Client: The target is a bacterial single-stranded DNA-binding protein: MIDVNKLLEEAIRETENLKEGEVFLVRDLFKGYMWNRIAVNERLLLGILFLNYVHTNKGCLQAIEKTSSHQQKYKKTQRY

The starting design is an antibody Fv: VH: EVQLVESGGGLIQPGGSLRLSCVVSGFTASNSTISWIRQAPGKGLEWVSVIFIFNLTLYADSVKGRFTISRDSSQNTLYLQMNSLRAEDTAVYYCARSVFSFSAWGQGTLVTVSS VL: DIQMTQSPSPLSASVGDRVTITCQASQDIDGFLNWYQQKPGKAPKLLIHDASILEAGVPSRFSGSGSGTDFTFTISSLQPEDIATYYCQQSLSLSYTFGGGTKVEIK

Backbone model:
Amino acid sequence: MIDVNKLLEEAIRETENLKEGEVFLVRDLFKGYMWNRIAVNERLLLGILFLNYVHTNKGCLQAIEKTSSHQQKYKKTQRY
Amino acid sequence: EVQLVESGGGLIQPGGSLRLSCVVSGFTASNSTISWIRQAPGKGLEWVSVIFIFNLTLYADSVKGRFTISRDSSQNTLYLQMNSLRAEDTAVYYCARSVFSFSAWGQGTLVTVSS
Amino acid sequence: DIQMTQSPSPLSASVGDRVTITCQASQDIDGFLNWYQQKPGKAPKLLIHDASILEAGVPSRFSGSGSGTDFTFTISSLQPEDIATYYCQQSLSLSYTFGGGTKVEIK
Repeated sequence: MIDVNKLLEEAIRETENLKEGEVFLVRDLFKGYMWNRIAVNERLLLGILFLNYVHTNKGCLQAIEKTSSHQQKYKKTQRY
Repeated sequence: EVQLVESGGGLIQPGGSLRLSCVVSGFTASNSTISWIRQAPGKGLEWVSVIFIFNLTLYADSVKGRFTISRDSSQNTLYLQMNSLRAEDTAVYYCARSVFSFSAWGQGTLVTVSS
Repeated sequence: DIQMTQSPSPLSASVGDRVTITCQASQDIDGFLNWYQQKPGKAPKLLIHDASILEAGVPSRFSGSGSGTDFTFTISSLQPEDIATYYCQQSLSLSYTFGGGTKVEIK
């Protein structure tokens, strides 16, 4: 059974592999087949939790404008 | 054996305040998603508020601005601070665990808001 | 918010009857629907999640089906201990909404 908290931890850990300036979506932090196994409501919650993490943790990530399909974009920044 | 136990209910006048507690055991409150769900006497279930990991909180429109959900990880306890209470807030208040389905519930605590 | 409409309410049936309760969502919720049983004076108990998946320990006479906007909960042979109010709940949106409930009584 997929645990959304475990998915969030995995996503946060994967951002450590990003280079400064890279722009990404939460789905980009997972293998495509693993992302497809996550139920739609779990994907929505994971997105909300990740955004909250970025806003409450002043690390190397910045929320930027959404895509035209309303997906939240992020940018890897240098530590502030 | 997951358990949730609510307390703090009682009789209060309109405009008053109460704080409900939900003491949990068999799991860690700080790593869990827990909701408050209420049921007015003889009526159906109404979701009130939820707290997620990293303290993201959401509220039903009917209580937004008046109720505050929080947790105290040191006591494995959640709270619902209810201010500016109205007659329509009269209900049994349950705390319940989980995100998309509520698989564990407490026994409920009755809040009566009446003159 | 996603509104959930249950029918019938109330429902009277005899022991051994097939009981069917329906739940309609105001928009497509895929299969993200749960069913609860609540006996008088008790907290609700989750019976079915994701439209059709029985929780552990739930008797096989209980079943659920449906997707999109129309969902069905069935008790294949009503037992005296099944007297309760049954609620549906959508789990697509985080502002969770419940149906109004269906009180099942014995004739």

How does it sit?

Consultant: Every structure and binding effect here is computed rather than measured. Binder residues carry H: or L:, numbered sequentially along each chain; target residues have no prefix. The site is mostly helical. H:Phe52, H:Val99, H:Phe100 and L:Leu94 gather around Leu45, while CDR-H2 extends to Leu8 and Tyr53, and the light chain meets Ala39 through Asn41.

Client: What about aspartate in place of H:Asn55 and serine in place of H:Phe100?

Consultant: H:Asn55 has no steady contact; H:Phe100, in CDR-H3, rests against Asn41, Glu42 and Leu45. Predicted affinity falls sharply, and no reliable pose emerges. Losing the ring is a plausible cause, but either substitution could contribute.

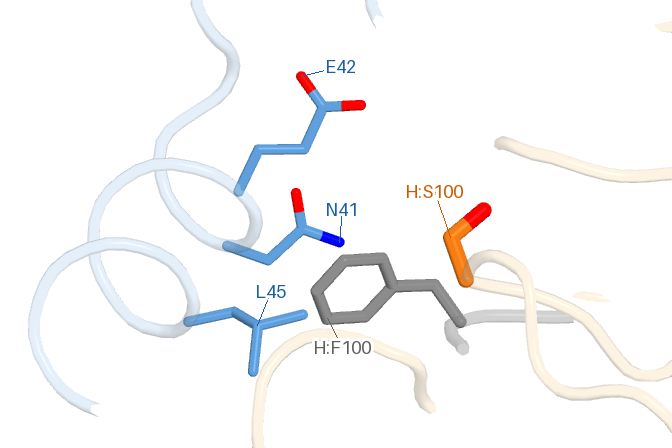
Serine in place of H:Phe100, overlaid on the earlier pose near Asn41, Glu42 and Leu45, with the old side chain gray, the new orange and the target blue. In every panel, a dashed line is a polar contact in that particular model; the text counts only contacts that most of the models share.

Client: And glutamine in place of H:Phe100, with tyrosine in place of L:Phe32?

Consultant: Both original rings touch Asn41, and L:Phe32, in CDR-L1, also covers Ala39 and Val40. The pair underperforms badly in silico. Without a dependable pose, contacts cannot explain why.

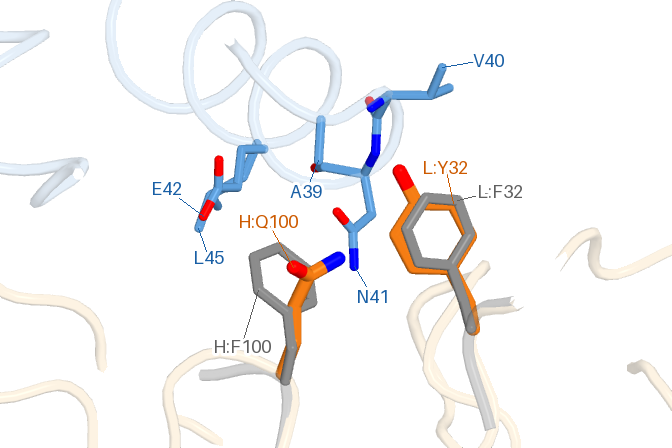
Glutamine at H:100 and tyrosine at L:32, overlaid on the earlier pose near Val40, Asn41 and Leu45.

Client: What about tyrosine in place of both H:Asn31 and H:Phe100?

Consultant: H:Asn31, in CDR-H1, has a backbone hydrogen bond to Asn5, while H:Phe100 covers the Leu45 patch. The modelled interaction gets weaker. H:Tyr100 keeps the ring's contacts and adds Met1, but H:Tyr31 has no steady partner, so the lost bond may be responsible.

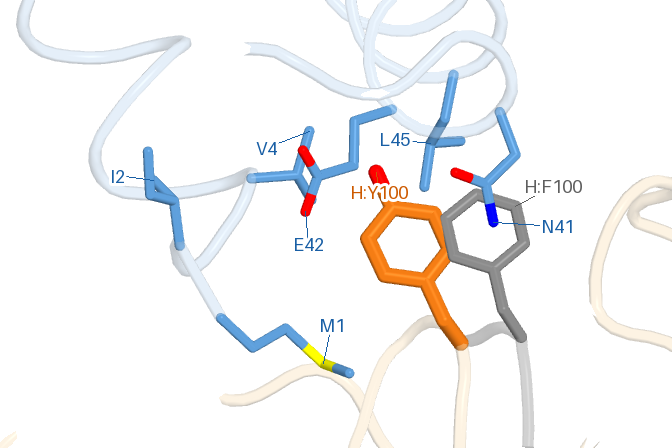
Tyrosine at H:100, with Met1, Asn41, Glu42 and Leu45.

Client: And tyrosine in place of H:Phe54?

Consultant: This CDR-H2 residue lies against Leu8 and Tyr53, with a backbone hydrogen bond to Asn52. The substitution is predicted to be beneficial, and the variant becomes the incumbent, the design subsequent trials build on. Tyrosine keeps those contacts, reaches Ile12 and hydrogen-bonds to Glu9, suggesting its hydroxyl suits the patch's polar edge.

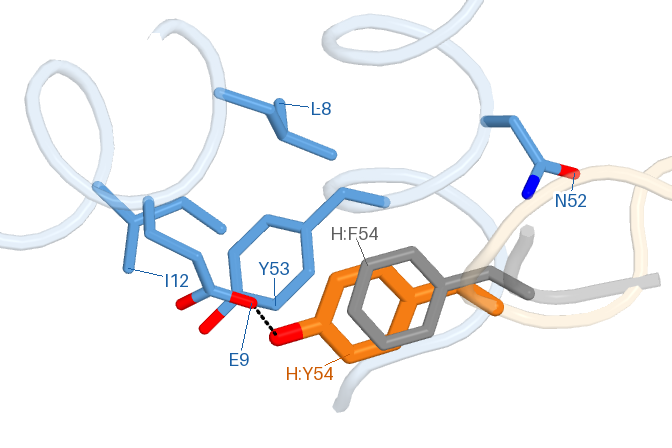
Tyrosine at H:54, with Leu8, Glu9, Ile12 and Tyr53.

Client: What about isoleucine in place of H:Tyr54?

Consultant: The tyrosine spans Leu8, Glu9, Ile12, Asn52 and Tyr53. Predicted affinity falls. Isoleucine touches Leu8, Leu49 and Asn52 but makes neither hydrogen bond, and H:Asn31 loses its bond to Asn5. The shorter, branched side chain probably lacks the ring's reach.

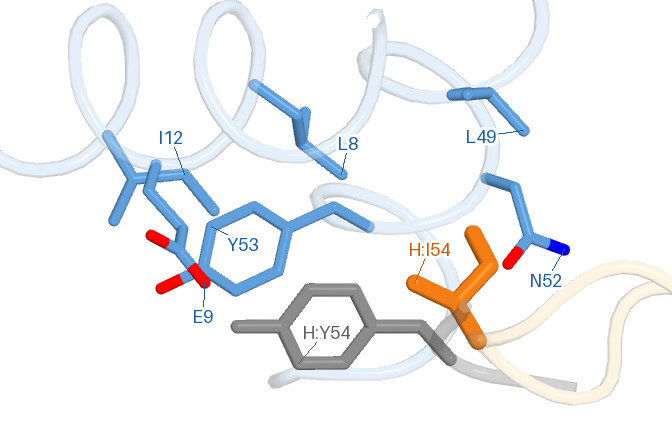
Isoleucine at H:54, with Leu8, Leu49 and Asn52.

Client: Serine in place of H:Ile53, and leucine in place of H:Phe100?

Consultant: H:Ile53 leans on Asn5, and H:Phe100 on Asn41, Glu42 and Leu45. This is predicted to be strongly deleterious, leaving no trustworthy pose. Both side chains shrink, which may loosen two areas of packing.

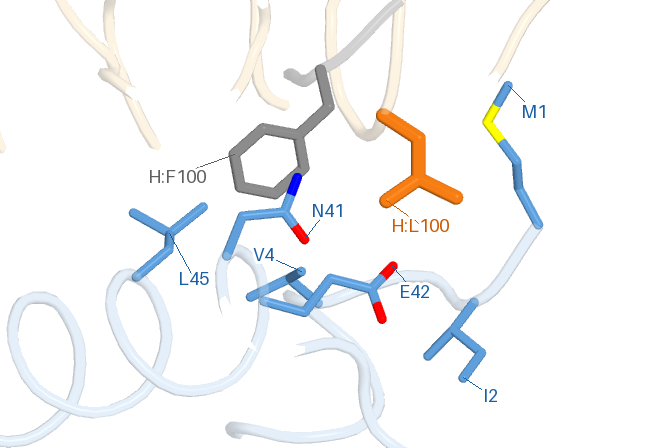
Leucine at H:100, overlaid on the earlier pose near Asn41, Glu42 and Leu45.

Client: How about tryptophan in place of H:Tyr54, with glutamate in place of L:Phe32?

Consultant: The old rings cover the Leu8 patch and Ala39 through Asn41, respectively. The modelled interaction gets much weaker, and the pose is uncertain. Extra bulk at one site or new charge at the other could be responsible.

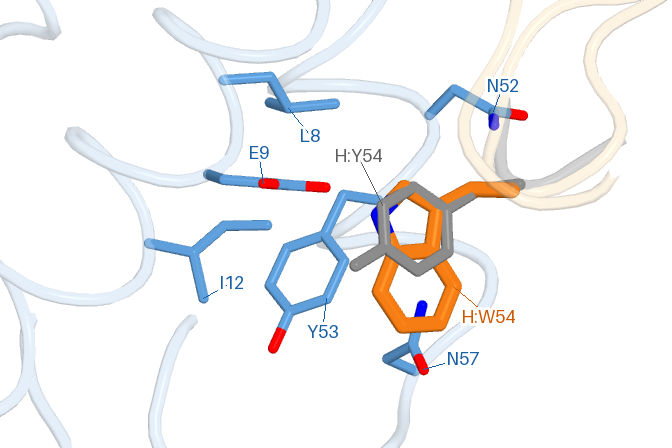
Tryptophan at H:54, with Leu8, Glu9, Ile12 and Tyr53.

Client: And tryptophan in place of L:Phe32?

Consultant: Phenylalanine meets Ala39, Val40 and Asn41. The variant underperforms in silico. Tryptophan retains Ala39 and Asn41 but loses Val40, so the larger ring seems to fit less well.

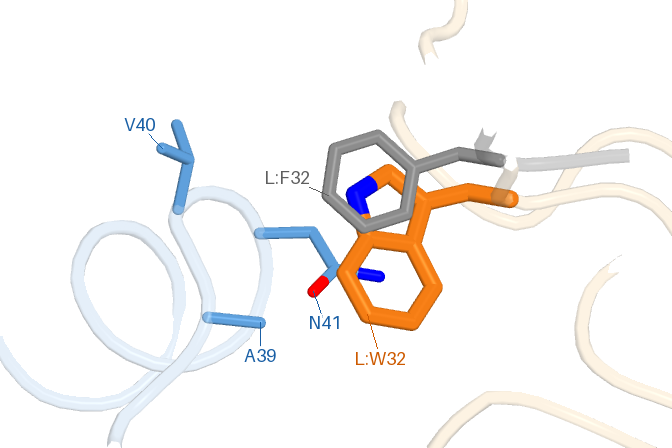
Tryptophan at L:32, with Ala39, Val40 and Asn41.

Client: What of aspartate in place of H:Leu56 and alanine in place of L:Leu94?

Consultant: These leucines touch Asn52 and Leu45, respectively. Predicted affinity falls steeply, with no reliable pose. Lost hydrophobic surface may be the cause, though the two effects cannot be separated.

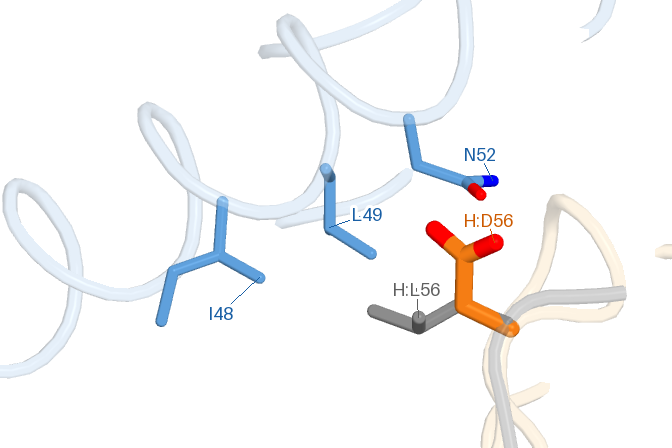
Aspartate at H:56, overlaid on the earlier pose near Ile48, Leu49 and Asn52.

Client: Arginine in place of H:Phe100?

Consultant: That changes only the ring against Asn41, Glu42 and Leu45, and is predicted to be highly deleterious. No convincing pose remains. Although Glu42 offers an opposite charge, this spot apparently prefers a flat, nonpolar surface.

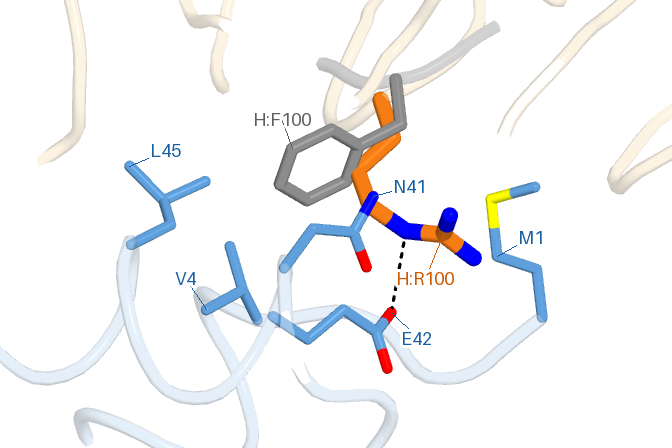
Arginine at H:100, with Asn41, Glu42 and Leu45.

Client: What about glutamine in place of L:Leu92?

Consultant: This CDR-L3 leucine only grazes Val40 and Asn41. The substitution is predicted to be neutral, so the incumbent stays. Glutamine brushes Asn41, and L:Phe32 loses Val40. The leucine probably contributes little.

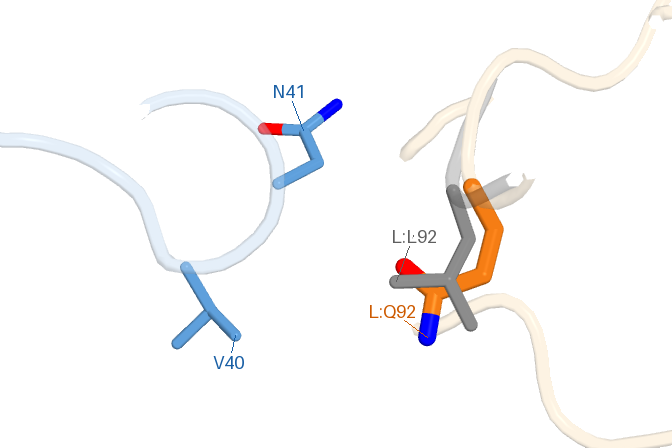
Glutamine at L:92, with Val40 and Asn41.

Client: And tyrosine in place of L:Leu92, with phenylalanine in place of L:Leu94?

Consultant: The first leucine skims Val40 and Asn41; the second sits against Leu45. Predicted affinity rises greatly, and both substitutions join H:Tyr54 in the incumbent. L:Tyr92 settles against Val40 and Leu44, while L:Phe94 just brushes Ile48. Elsewhere, H:Thr33 gains a hydrogen bond to Asn5, and H:Ile53 gains a backbone bond to Asn5 and packing against Glu9, but H:Tyr54 loses both its hydrogen bonds. The new hydrophobic contact at L:92 plausibly helps, though this trial isolates neither substitution.

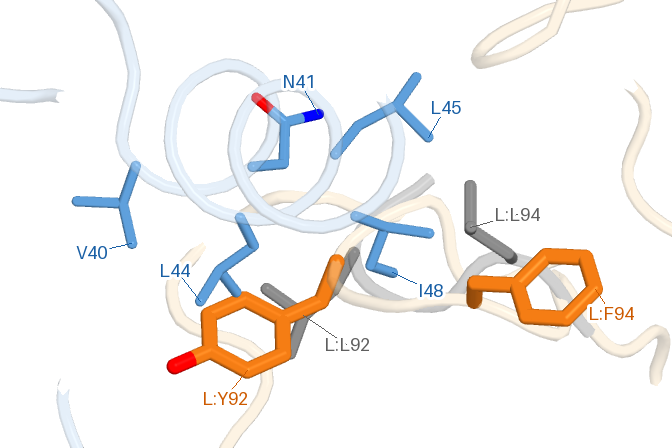
Tyrosine at L:92 and phenylalanine at L:94, with Val40, Leu44, Leu45 and Ile48.

Client: What about glutamate in place of L:Tyr92?

Consultant: The tyrosine covers Val40 and Leu44. The modelled interaction gets far weaker. Glutamate hardly reaches Asn41; H:Ile53 loses its new contacts and H:Leu56 loses Tyr53, although H:Tyr54 regains its bonds. A carboxylate probably suits this nonpolar patch poorly, and L:Phe94 does not compensate.

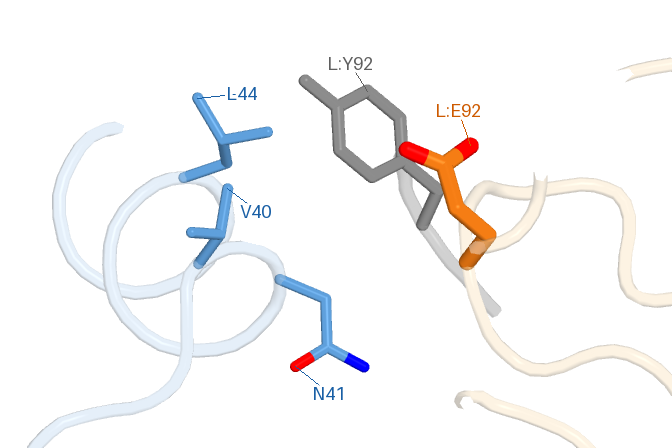
Glutamate at L:92, with Val40, Asn41 and Leu44.

Client: Phenylalanine in place of H:Ile53, and threonine in place of H:Phe100?

Consultant: H:Ile53 now touches Asn5, Leu8 and Glu9, and H:Phe100 still covers the Leu45 patch. The pair underperforms heavily in silico, without a dependable pose. Crowding at H:53 and lost packing at H:100 are both possible.

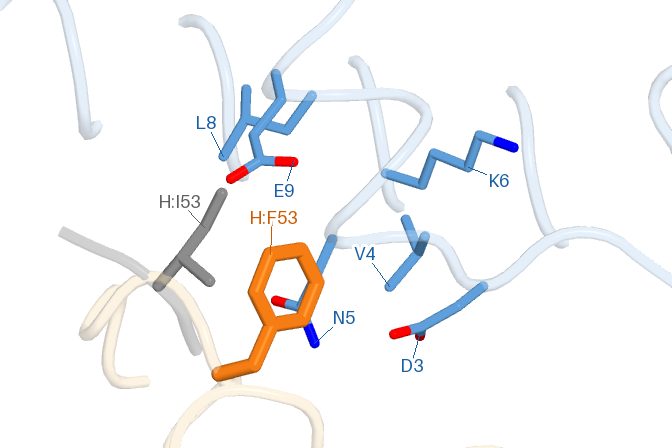
Phenylalanine at H:53, overlaid on the earlier pose near Asn5, Leu8 and Glu9.

Client: How about histidine in place of H:Thr57 and serine in place of H:Phe100?

Consultant: The threonine grazes Asn52; the ring meets Asn41, Glu42 and Leu45. Predicted affinity falls sharply. Histidine likewise grazes Asn52 and H:Tyr54 gains packing against Glu9, but serine holds no steady contact, pointing to the missing ring as the likely cause.

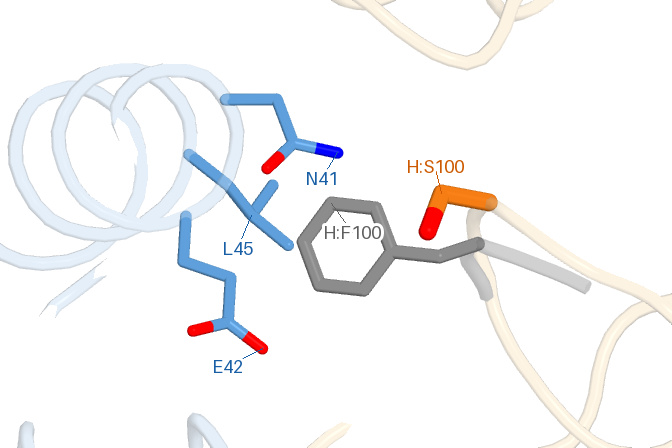
Serine at H:100, with Asn41, Glu42 and Leu45.

Client: And glycine in place of L:Ser91?

Consultant: This serine makes a backbone hydrogen bond to Asn41. Predicted affinity is about unchanged, and the incumbent stays. Glycine keeps the bond, suggesting the side chain matters little.

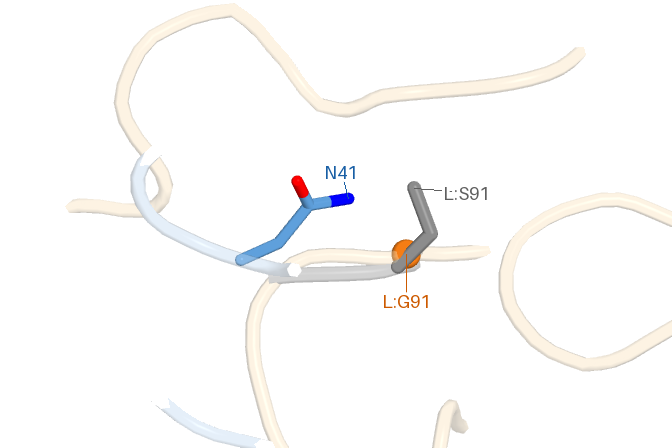
Glycine at L:91, with Asn41.

Client: Which design is best overall?

Consultant: The one with tyrosine in place of H:Phe54, tyrosine in place of L:Leu92 and phenylalanine in place of L:Leu94. It far outperforms the start in silico, with a confidently modelled interface: VH: EVQLVESGGGLIQPGGSLRLSCVVSGFTASNSTISWIRQAPGKGLEWVSVIFIYNLTLYADSVKGRFTISRDSSQNTLYLQMNSLRAEDTAVYYCARSVFSFSAWGQGTLVTVSS VL: DIQMTQSPSPLSASVGDRVTITCQASQDIDGFLNWYQQKPGKAPKLLIHDASILEAGVPSRFSGSGSGTDFTFTISSLQPEDIATYYCQQSYSFSYTFGGGTKVEIK

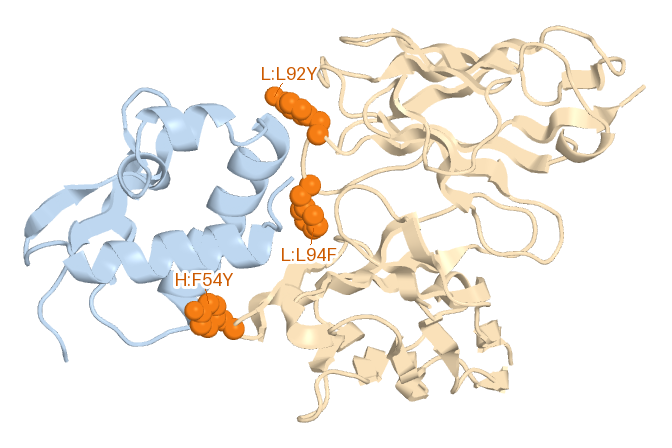
The final complex, with the target pale blue, the binder pale orange and the substituted side chains as orange spheres.

Client: What does this target want from a binder?

Consultant: The predictions favor aromatic rings over its hydrophobic patches: phenylalanine at H:100 against Leu45, tyrosine at L:92 against Val40 and Leu44, tyrosine at H:54 against Leu8, Ile12 and Tyr53, and phenylalanine at L:32 beside Ala39 through Asn41. Nonpolar H:Phe52, H:Leu56, H:Leu58 and H:Val99 fill out the packing, while H:Thr33 and H:Ile53 hydrogen-bond to Asn5, and L:91, as serine or glycine, to Asn41.

They disfavor giving up the ring at H:100, as well as isoleucine at H:54, tryptophan at L:32 and glutamate at L:92. Every trial that introduces a charge fares much worse, though only those at H:100 and L:92 test it alone.